Editing a minibinder against a bacterial Rieske domain-containing protein

The target, a Rieske domain-containing protein, has this sequence: MAKWHRTVPVDSFQRAASVQCGKRRIALFKLEDGVYAIDDVCSHEFSLLSEGEVWEGEVYCVKHGSRFDIRTGKVLSLPATKDVRTYEVKVEDGYVYVRC

The starting minibinder has this sequence: SREEIVERLAEEYEKVLEKKIAEFVAEMKASGEPITELSIYEFQAKLFADIDKQAEKIAKEFGNDKEFVEAYKIKVLKDLFRLLHQLRKKELQ

Predicted structure:
């Protein structure tokens, strides 16, 4: 059963952070309307989405430019063909919590 | 600094990428073919081959310094994806 995990202080990063929750590596993104969490590993190959370029709520995988919608995890372009998982997020007491 | 040299070299190559993108758009319009995610994917695969060749050239010019060449290639790829984002906004159907 998924549980809330305390991760990093919300003030410890500006745009993106990579955090660990058990076996899952999770990318945190600050967007204009909140903090979002998706799998950090691109669904095409090992590449960290937290290191990718972000424009208009989309992250571009650094290696091959597959795009993902940060809010929904939906894959938007090739070569990736599979969505990434999303995770519930809350900010409480100055920390980012992720339900994983 | 190494970061400044990488950025300057990548900016020079960005102009080559801009030209290739403009040629792609012109070719697609002349042929009447729509610009789609598939056509952009096929086009960027050709650009990856060109970028690999350019990275080999940079490697030879800079003593085969792997960290320098990798930083250069990453910067070029980030610039390419920014240009392709702009292309999508203008042309994607």
């Amino acid at each position: 059963m998924a549980k809330w995990h305390r991760t990093v202080p919300v003030d410890s990063f500006q745009r993106a952070a990579s955090v660990q929750c058990g076996k899952r590596r999770i990318a945190l993104f600050k967007l204009e309307d909140g903090v979002y969490a998706i799998d950090d590993v691109c669904s095409h190959e090992f590449s960290l989405l937290s290191e990718g370029e972000v424009w208009e709520g989309e992250v571009y995988c650094v290696k091959h430019g597959s795009r993902f919608d940060i809010r929904t995890g939906k894959v938007l372009s090739l070569p990736a063909t599979k969505d990434v998982r999303t995770y519930e997020v809350k900010v409480e007491d100055g920390y980012v919590y992720v339900r994983c | 600094s190494r970061e400044e040299i990488v950025e300057r070299l990548a900016e020079e190559y960005e102009k080559v990428l801009e030209k290739k993108i403009a040629e792609f758009v012109a070719e697609m319009k002349a042929s009447g073919e729509p610009i789609t995610e598939l056509s952009i994917y096929e086009f960027q695969a050709k650009l990856f081959a060109d970028i690999d060749k350019q990275a080999e050239k940079i490697a030879k010019e800079f003593g085969n310094d792997k960290e320098f060449v990798e930083a250069y290639k990453i910067k070029v790829l980030k610039d390419l994806f920014r240009l392709l984002h702009q292309l999508r906004k203008k042309e994607l159907q």

All structures here are computed, as is every verdict on whether an edit raises, lowers or preserves binding; nothing is measured.

Does E37H, in the binder's second helix, leave binding intact?

Prediction: No, it severely impairs binding. In the parent, meaning the best design so far, E37 forms a salt bridge with R67 on a strand of the target. With histidine there, the binder cannot be placed reliably on the target. Histidine has no negative charge to offer the arginine, which probably explains the loss. The starting design remains the parent.

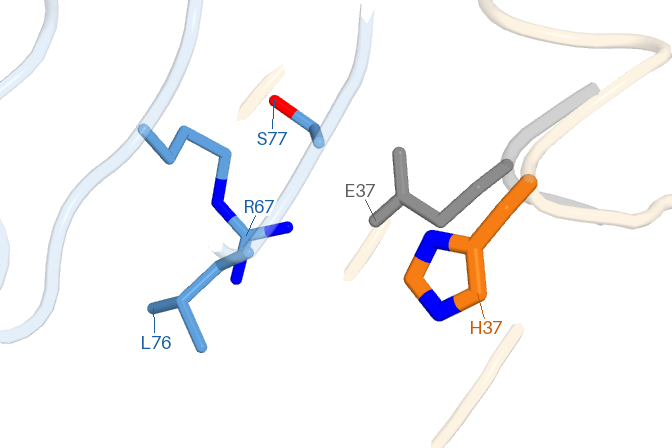
E37H is overlaid on the parent's pose near target R67, L76 and S77, with the old side chain gray, the new one orange and target residues blue. In every panel, a dashed line is a polar contact in that particular model; a bond that most other predictions lack is treated as absent in the text.

Does Y41D, in the second helix, strengthen binding to the target?

Prediction: No, binding gets much weaker. The ring of Y41 lies against L78 and P79 in a target loop, and the aspartate design has no dependable bound structure. A short, charged side chain is likely a poor cover for this nonpolar patch. The edit is dropped.

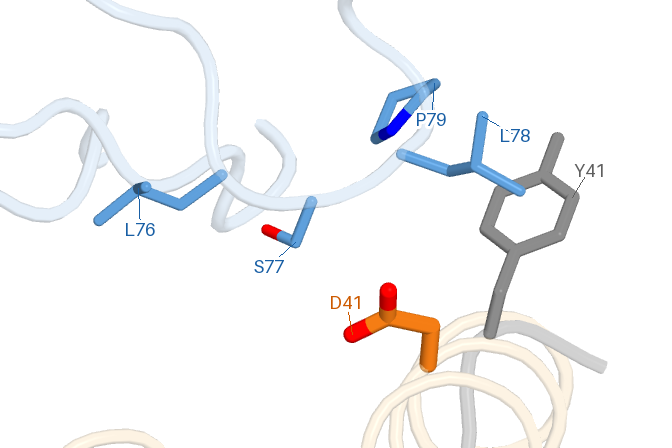
Y41D is shown beside target L76, S77, L78 and P79.

Would you expect F81L, in the third helix, to help the binder engage the target?

Prediction: Yes, it should help. F81 touches the target's W55, Y60, V62, H64 and G65. Leucine keeps W55, Y60 and V62, gives up H64 and G65, and reaches E53, while the binder's L77 comes to rest against target V62. The smaller side chain is still hydrophobic and may let the helix settle more comfortably on this surface. The F81L design becomes the parent.

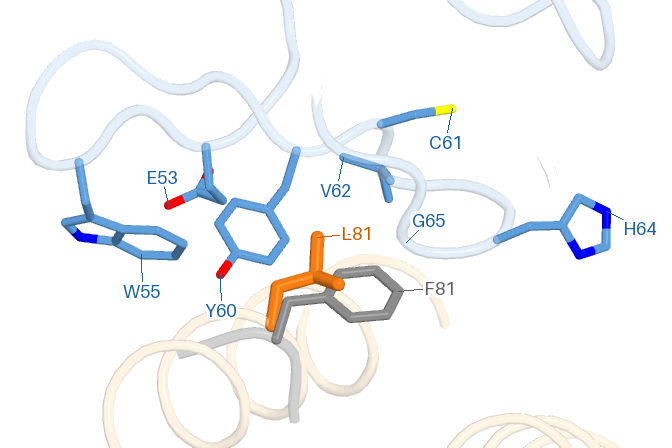
F81L is shown among target E53, W55, Y60, C61, V62, H64 and G65.

Does K89E, near the end of the third helix, leave binding intact?

Prediction: No, it impairs binding. K89 makes a salt bridge with E56 in a target loop. Glutamate puts a negative charge beside that acid, so an attraction presumably turns into a repulsion. The parent keeps K89.

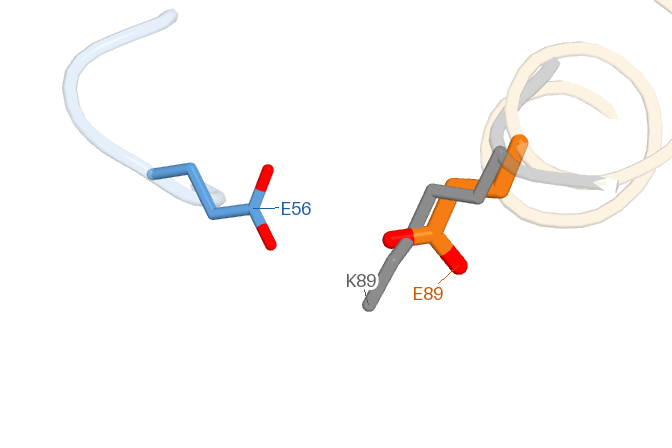
K89E is shown next to target E56.

Does F48Y, in the second helix, strengthen binding?

Prediction: Yes, it strengthens binding. F48 rests against K63 and H64 in a target loop. Tyrosine preserves that fit and adds hydrogen bonds to the backbone of target V62 and G65. The two side chains differ only by a hydroxyl, so the gain probably comes from that group finding backbone partners while the ring stays in place. The new parent carries both F81L and F48Y.

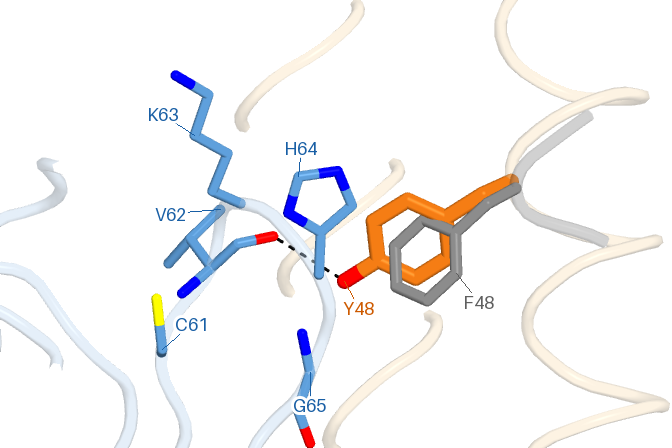
F48Y is shown with the target stretch C61, V62, K63, H64 and G65.

Would you expect A55V, in the second helix, to help engagement?

Prediction: No, engagement seems unaffected. Neither alanine nor valine at binder position 55 makes lasting contact with the target, so the extra bulk has little to act on. Elsewhere, binder L81 picks up a contact with target E53 that comes and goes between models, and binder H85 loses a hydrogen bond to target E56, with no evident net effect. The edit is not kept.

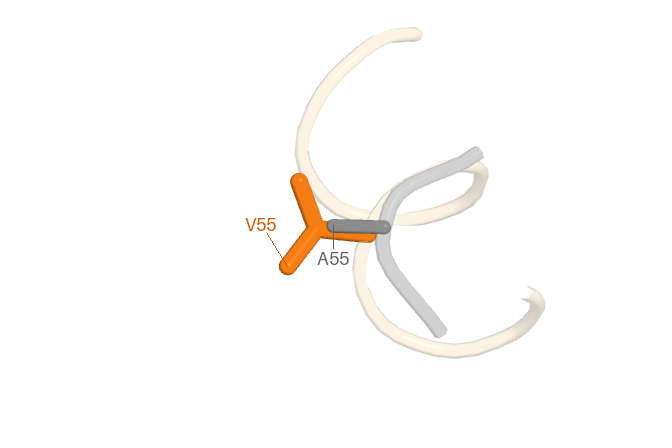
A55V is shown with no target residue close enough to draw.

Does H85W, in the third helix, leave binding intact?

Prediction: No, binding suffers. H85 sits against the target's W55 and Y60 and hydrogen bonds to its E56 and Y60. Tryptophan touches all of these residues but makes neither bond, and binder R88 also loses its hydrogen bond to Y60. A larger ring apparently cannot make up for the disturbed polar contacts around that tyrosine. H85 stays.

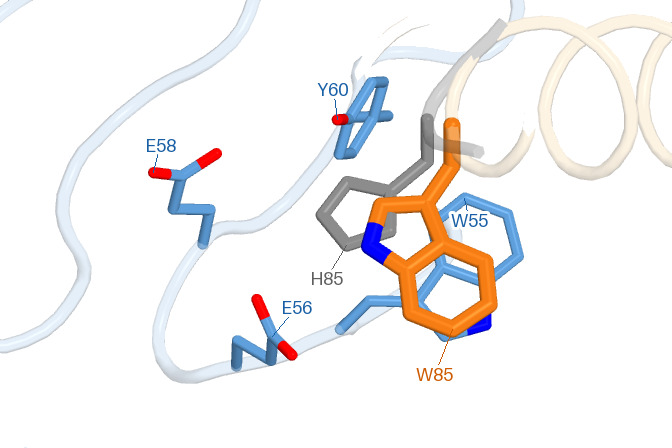
H85W is shown near target W55, E56, E58 and Y60.

Does R82K, in the third helix, strengthen binding?

Prediction: No, binding stays about the same. R82 leans on the target's W55, and lysine does likewise. Both have a long hydrocarbon stem that can lie along an aromatic ring, and the tip of the arginine seems to add nothing special. The parent is unchanged.

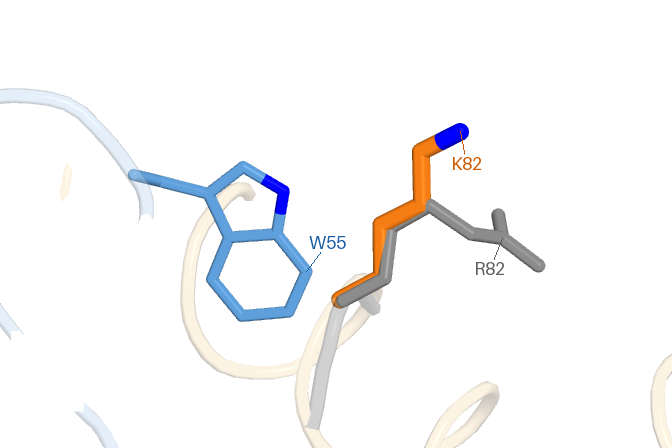
R82K is shown beside target W55.

Would you expect K78Y, in the third helix, to help engagement?

Prediction: No, it should hinder engagement badly. The binder's K78 lies along target E53 and V62 and forms a salt bridge with E53. With tyrosine, no trustworthy arrangement of the complex emerges. The lost positive charge is a likely cause, though a stiff ring may also fit poorly where a flexible chain lay. K78 is retained.

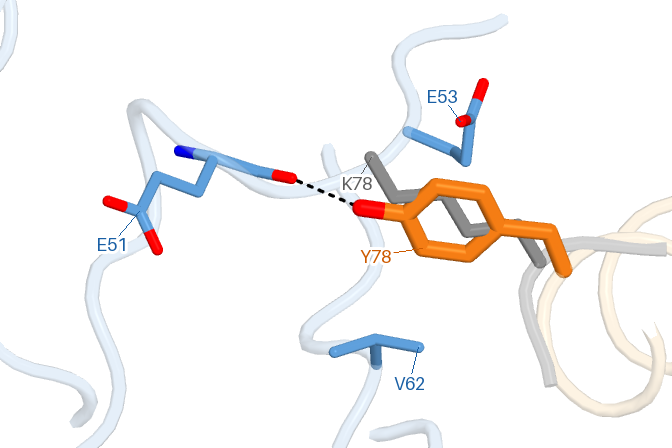
K78Y is shown near target E51, E53 and V62.

Does E37D, in the second helix, leave binding intact?

Prediction: No, it impairs binding, though less than histidine does. Aspartate still forms the salt bridge with target R67, so the contacts alone do not explain the decline. It is one carbon shorter than glutamate and may reach the arginine less comfortably, and it is generally less favorable in a helix. The parent keeps E37.

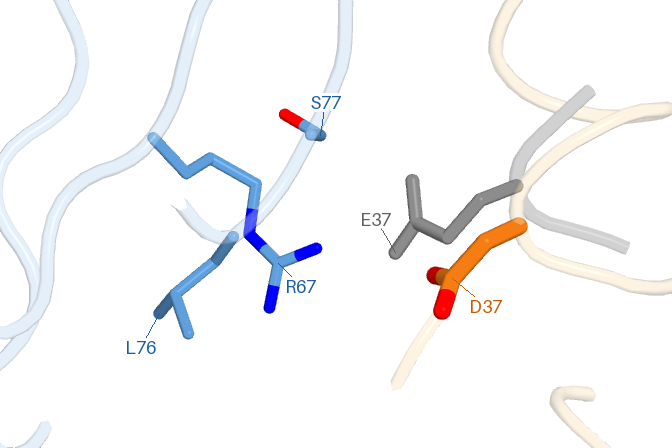
E37D is shown with target R67, L76 and S77.

Does Q44H, in the second helix, strengthen binding?

Prediction: No, binding gets much weaker. Q44 hydrogen bonds to the backbone of target H64, whereas histidine only grazes H64 and G65. One helical turn away, binder Y48 loses its backbone hydrogen bonds to target V62 and G65 and its contact with K63. Binder L81 gains a contact with target E53, which evidently does not compensate. Q44 and Y48 seem to hold this loop together, so a misfit at one unsettles the other. The edit is discarded.

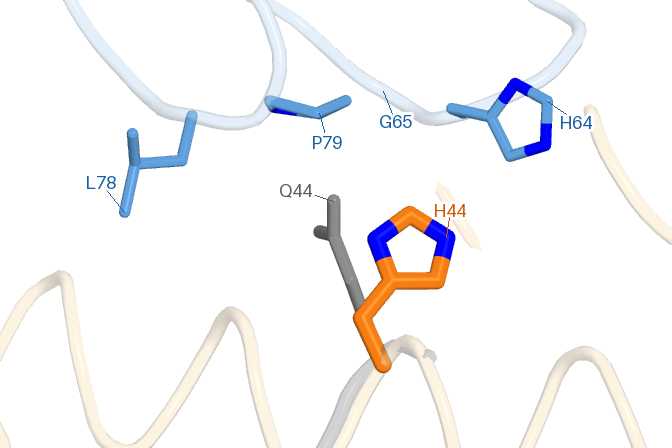
Q44H is shown among target H64, G65, L78 and P79.

Would you expect R88I, in the third helix, to help engagement?

Prediction: No, it should hinder engagement. R88 hydrogen bonds to target Y60 and lies against target R67, despite their shared positive charge. Isoleucine removes that like-charge pairing and still touches R67, but cannot make the hydrogen bond. Any relief from repulsion appears to be outweighed by what arginine provides. R88 stays.

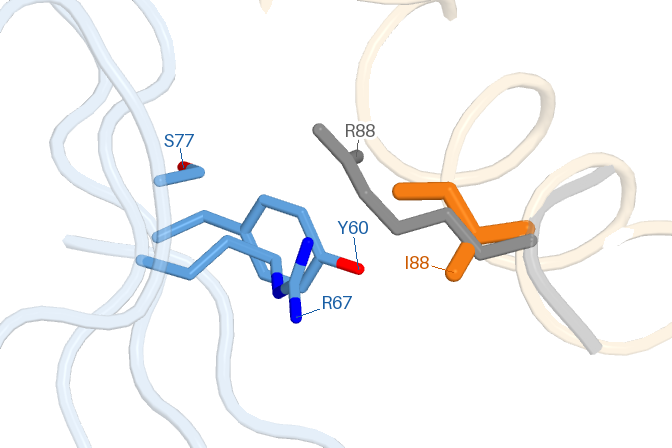
R88I is shown near target Y60, R67 and S77.

Does L84F, in the third helix, leave binding intact?

Prediction: Yes, it is essentially untouched. L84 has no persistent contact with the target, and phenylalanine only brushes target Y60, so the position seems too peripheral for a ring to pay off. The hydrogen bond from binder H85 to target E56 disappears again without apparent cost. The parent keeps L84.

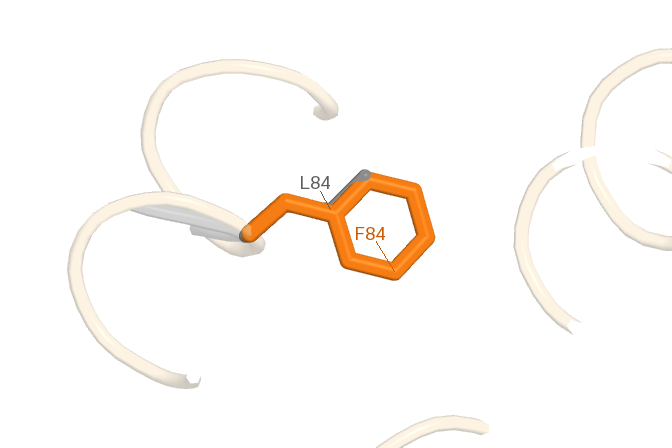
L84F is shown without target residues, as none is near enough to draw.

Does R88Q, in the third helix, strengthen binding?

Prediction: No, binding gets much weaker. Glutamine keeps the hydrogen bond to target Y60 but no longer lies against target R67, and binder H85 loses its bond to target E56. Isoleucine, which keeps the R67 contact and loses the Y60 bond, fares less badly. Together these designs suggest that arginine is valuable because it is long and polar enough to do both, and that the contact with R67 helps despite the like charges. The edit is dropped.

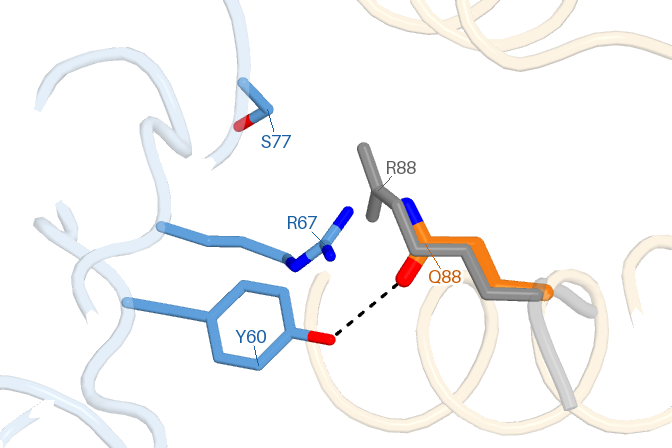
R88Q is shown alongside target Y60, R67 and S77.

Would you expect L81Q, in the third helix, to help engagement?

Prediction: No, it should hinder engagement greatly. L81 nestles against the target's W55, Y60 and V62, and glutamine keeps the aromatic partners but loses V62. Binder K78 also loses touch with V62, and the hydrogen bonds from binder H85 to target E56 and from binder R88 to target Y60 vanish. Both phenylalanine and leucine do better here, so a polar amide probably suits this hydrophobic patch poorly and loosens the helix around it. L81 is retained.

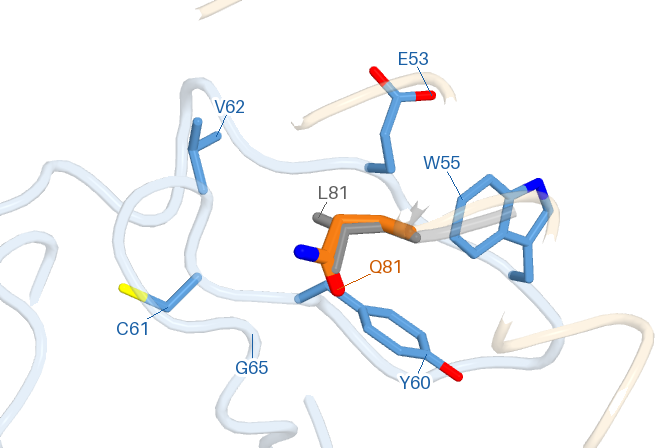
L81Q is shown among target E53, W55, Y60, C61, V62 and G65.

Does Y48T, in the second helix, leave binding intact?

Prediction: No, it severely impairs binding. Y48 rests on target K63 and H64 and hydrogen bonds to the backbone of V62 and G65, while threonine holds no stable contact with the target. Threonine also has a hydroxyl, but it seems far too short to reach the loop. Since phenylalanine works moderately well, the ring likely supplies the basic fit and the tyrosine hydroxyl improves on it. Y48 stays.

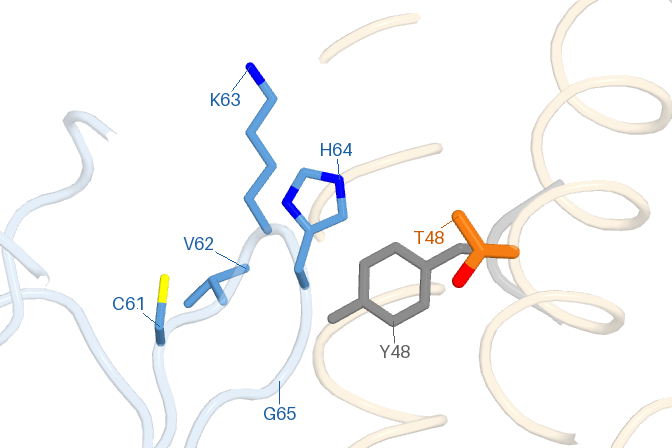
Y48T is shown with target C61, V62, K63, H64 and G65.

Does R82Y, in the third helix, strengthen binding?

Prediction: No, binding stays about the same. Tyrosine lies against target W55, as arginine and lysine do, which suggests that this contact needs no positive charge. Binder H85 once more loses its hydrogen bond to target E56 with little consequence, so that bond looks dispensable. The parent keeps R82.

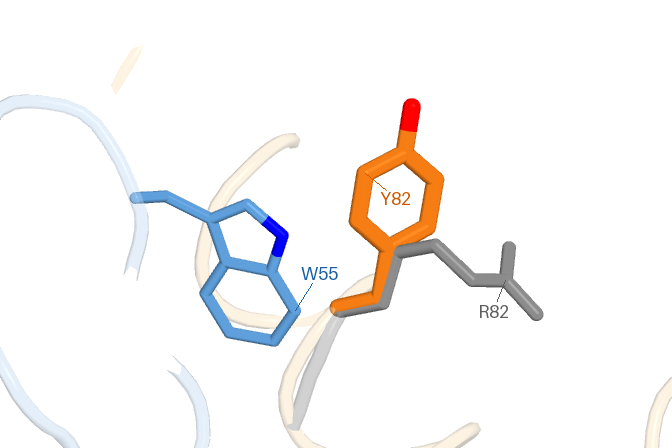
R82Y is shown next to target W55.

Would you expect K89E to help engagement now that the parent also carries F48Y?

Prediction: No, it should hinder engagement. K89 both touches target E56 and forms a salt bridge with it, whereas glutamate leaves like charges close together. The hydrogen bonds from binder H85 to target E56 and from binder R88 to target Y60 are lost too. As before, the charge reversal is the likely cause, and the edit is not kept.

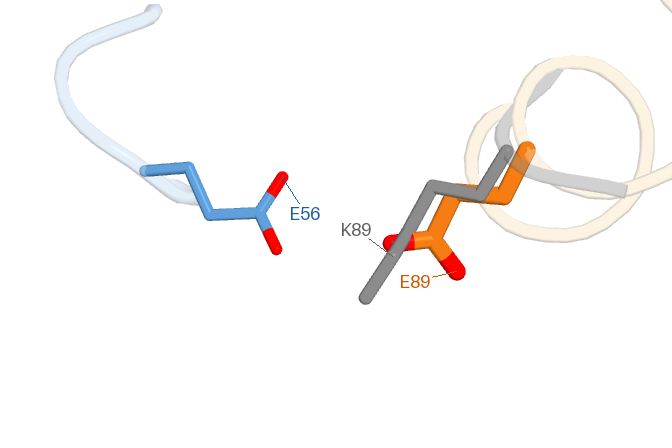
K89E is shown beside target E56.

The best design overall carries F48Y and F81L. It is predicted to bind far better than the starting design, and its interface is modelled with confidence. Its sequence is: SREEIVERLAEEYEKVLEKKIAEFVAEMKASGEPITELSIYEFQAKLYADIDKQAEKIAKEFGNDKEFVEAYKIKVLKDLLRLLHQLRKKELQ

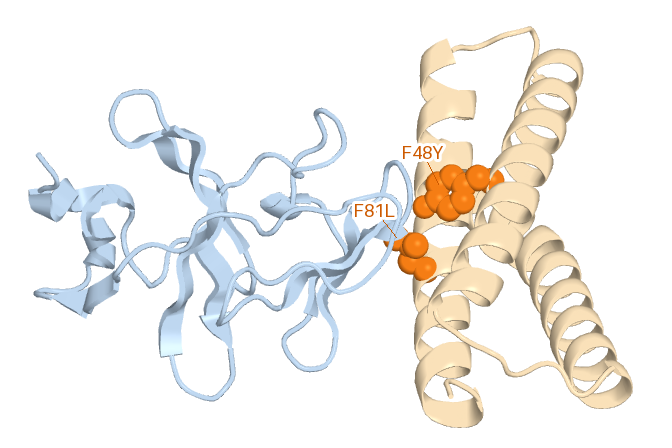
The whole final complex is shown with the target pale blue, the binder pale orange and the side chains that differ from the start as orange spheres.

So what does this target want from a binder? On the binder's second helix, the predictions favor glutamate at 37 to pair with target R67, and tyrosine at 41 to cover target L78 and P79. They also favor glutamine at 44 and tyrosine at 48, which hydrogen bond to the target backbone between V62 and G65.

On the third helix, they favor a hydrophobic side chain at 81, leucine over phenylalanine, against target W55, Y60 and V62, with binder L77 also touching V62. Around this patch, lysines at 78 and 89 meet the target's acidic E53 and E56. Histidine at 85 hydrogen bonds to target Y60, and arginine at 88 reaches both Y60 and R67. Binder positions 55, 82 and 84 tolerate the edits tried but gain nothing from them.

The predictions argue against removing or reversing a salt-bridging charge, shortening the side chains at 37 and 48, and putting aspartate at 41 or glutamine at 81, where the target is nonpolar. They also disfavor histidine at 44, tryptophan at 85, and replacing R88 merely because it sits near another arginine.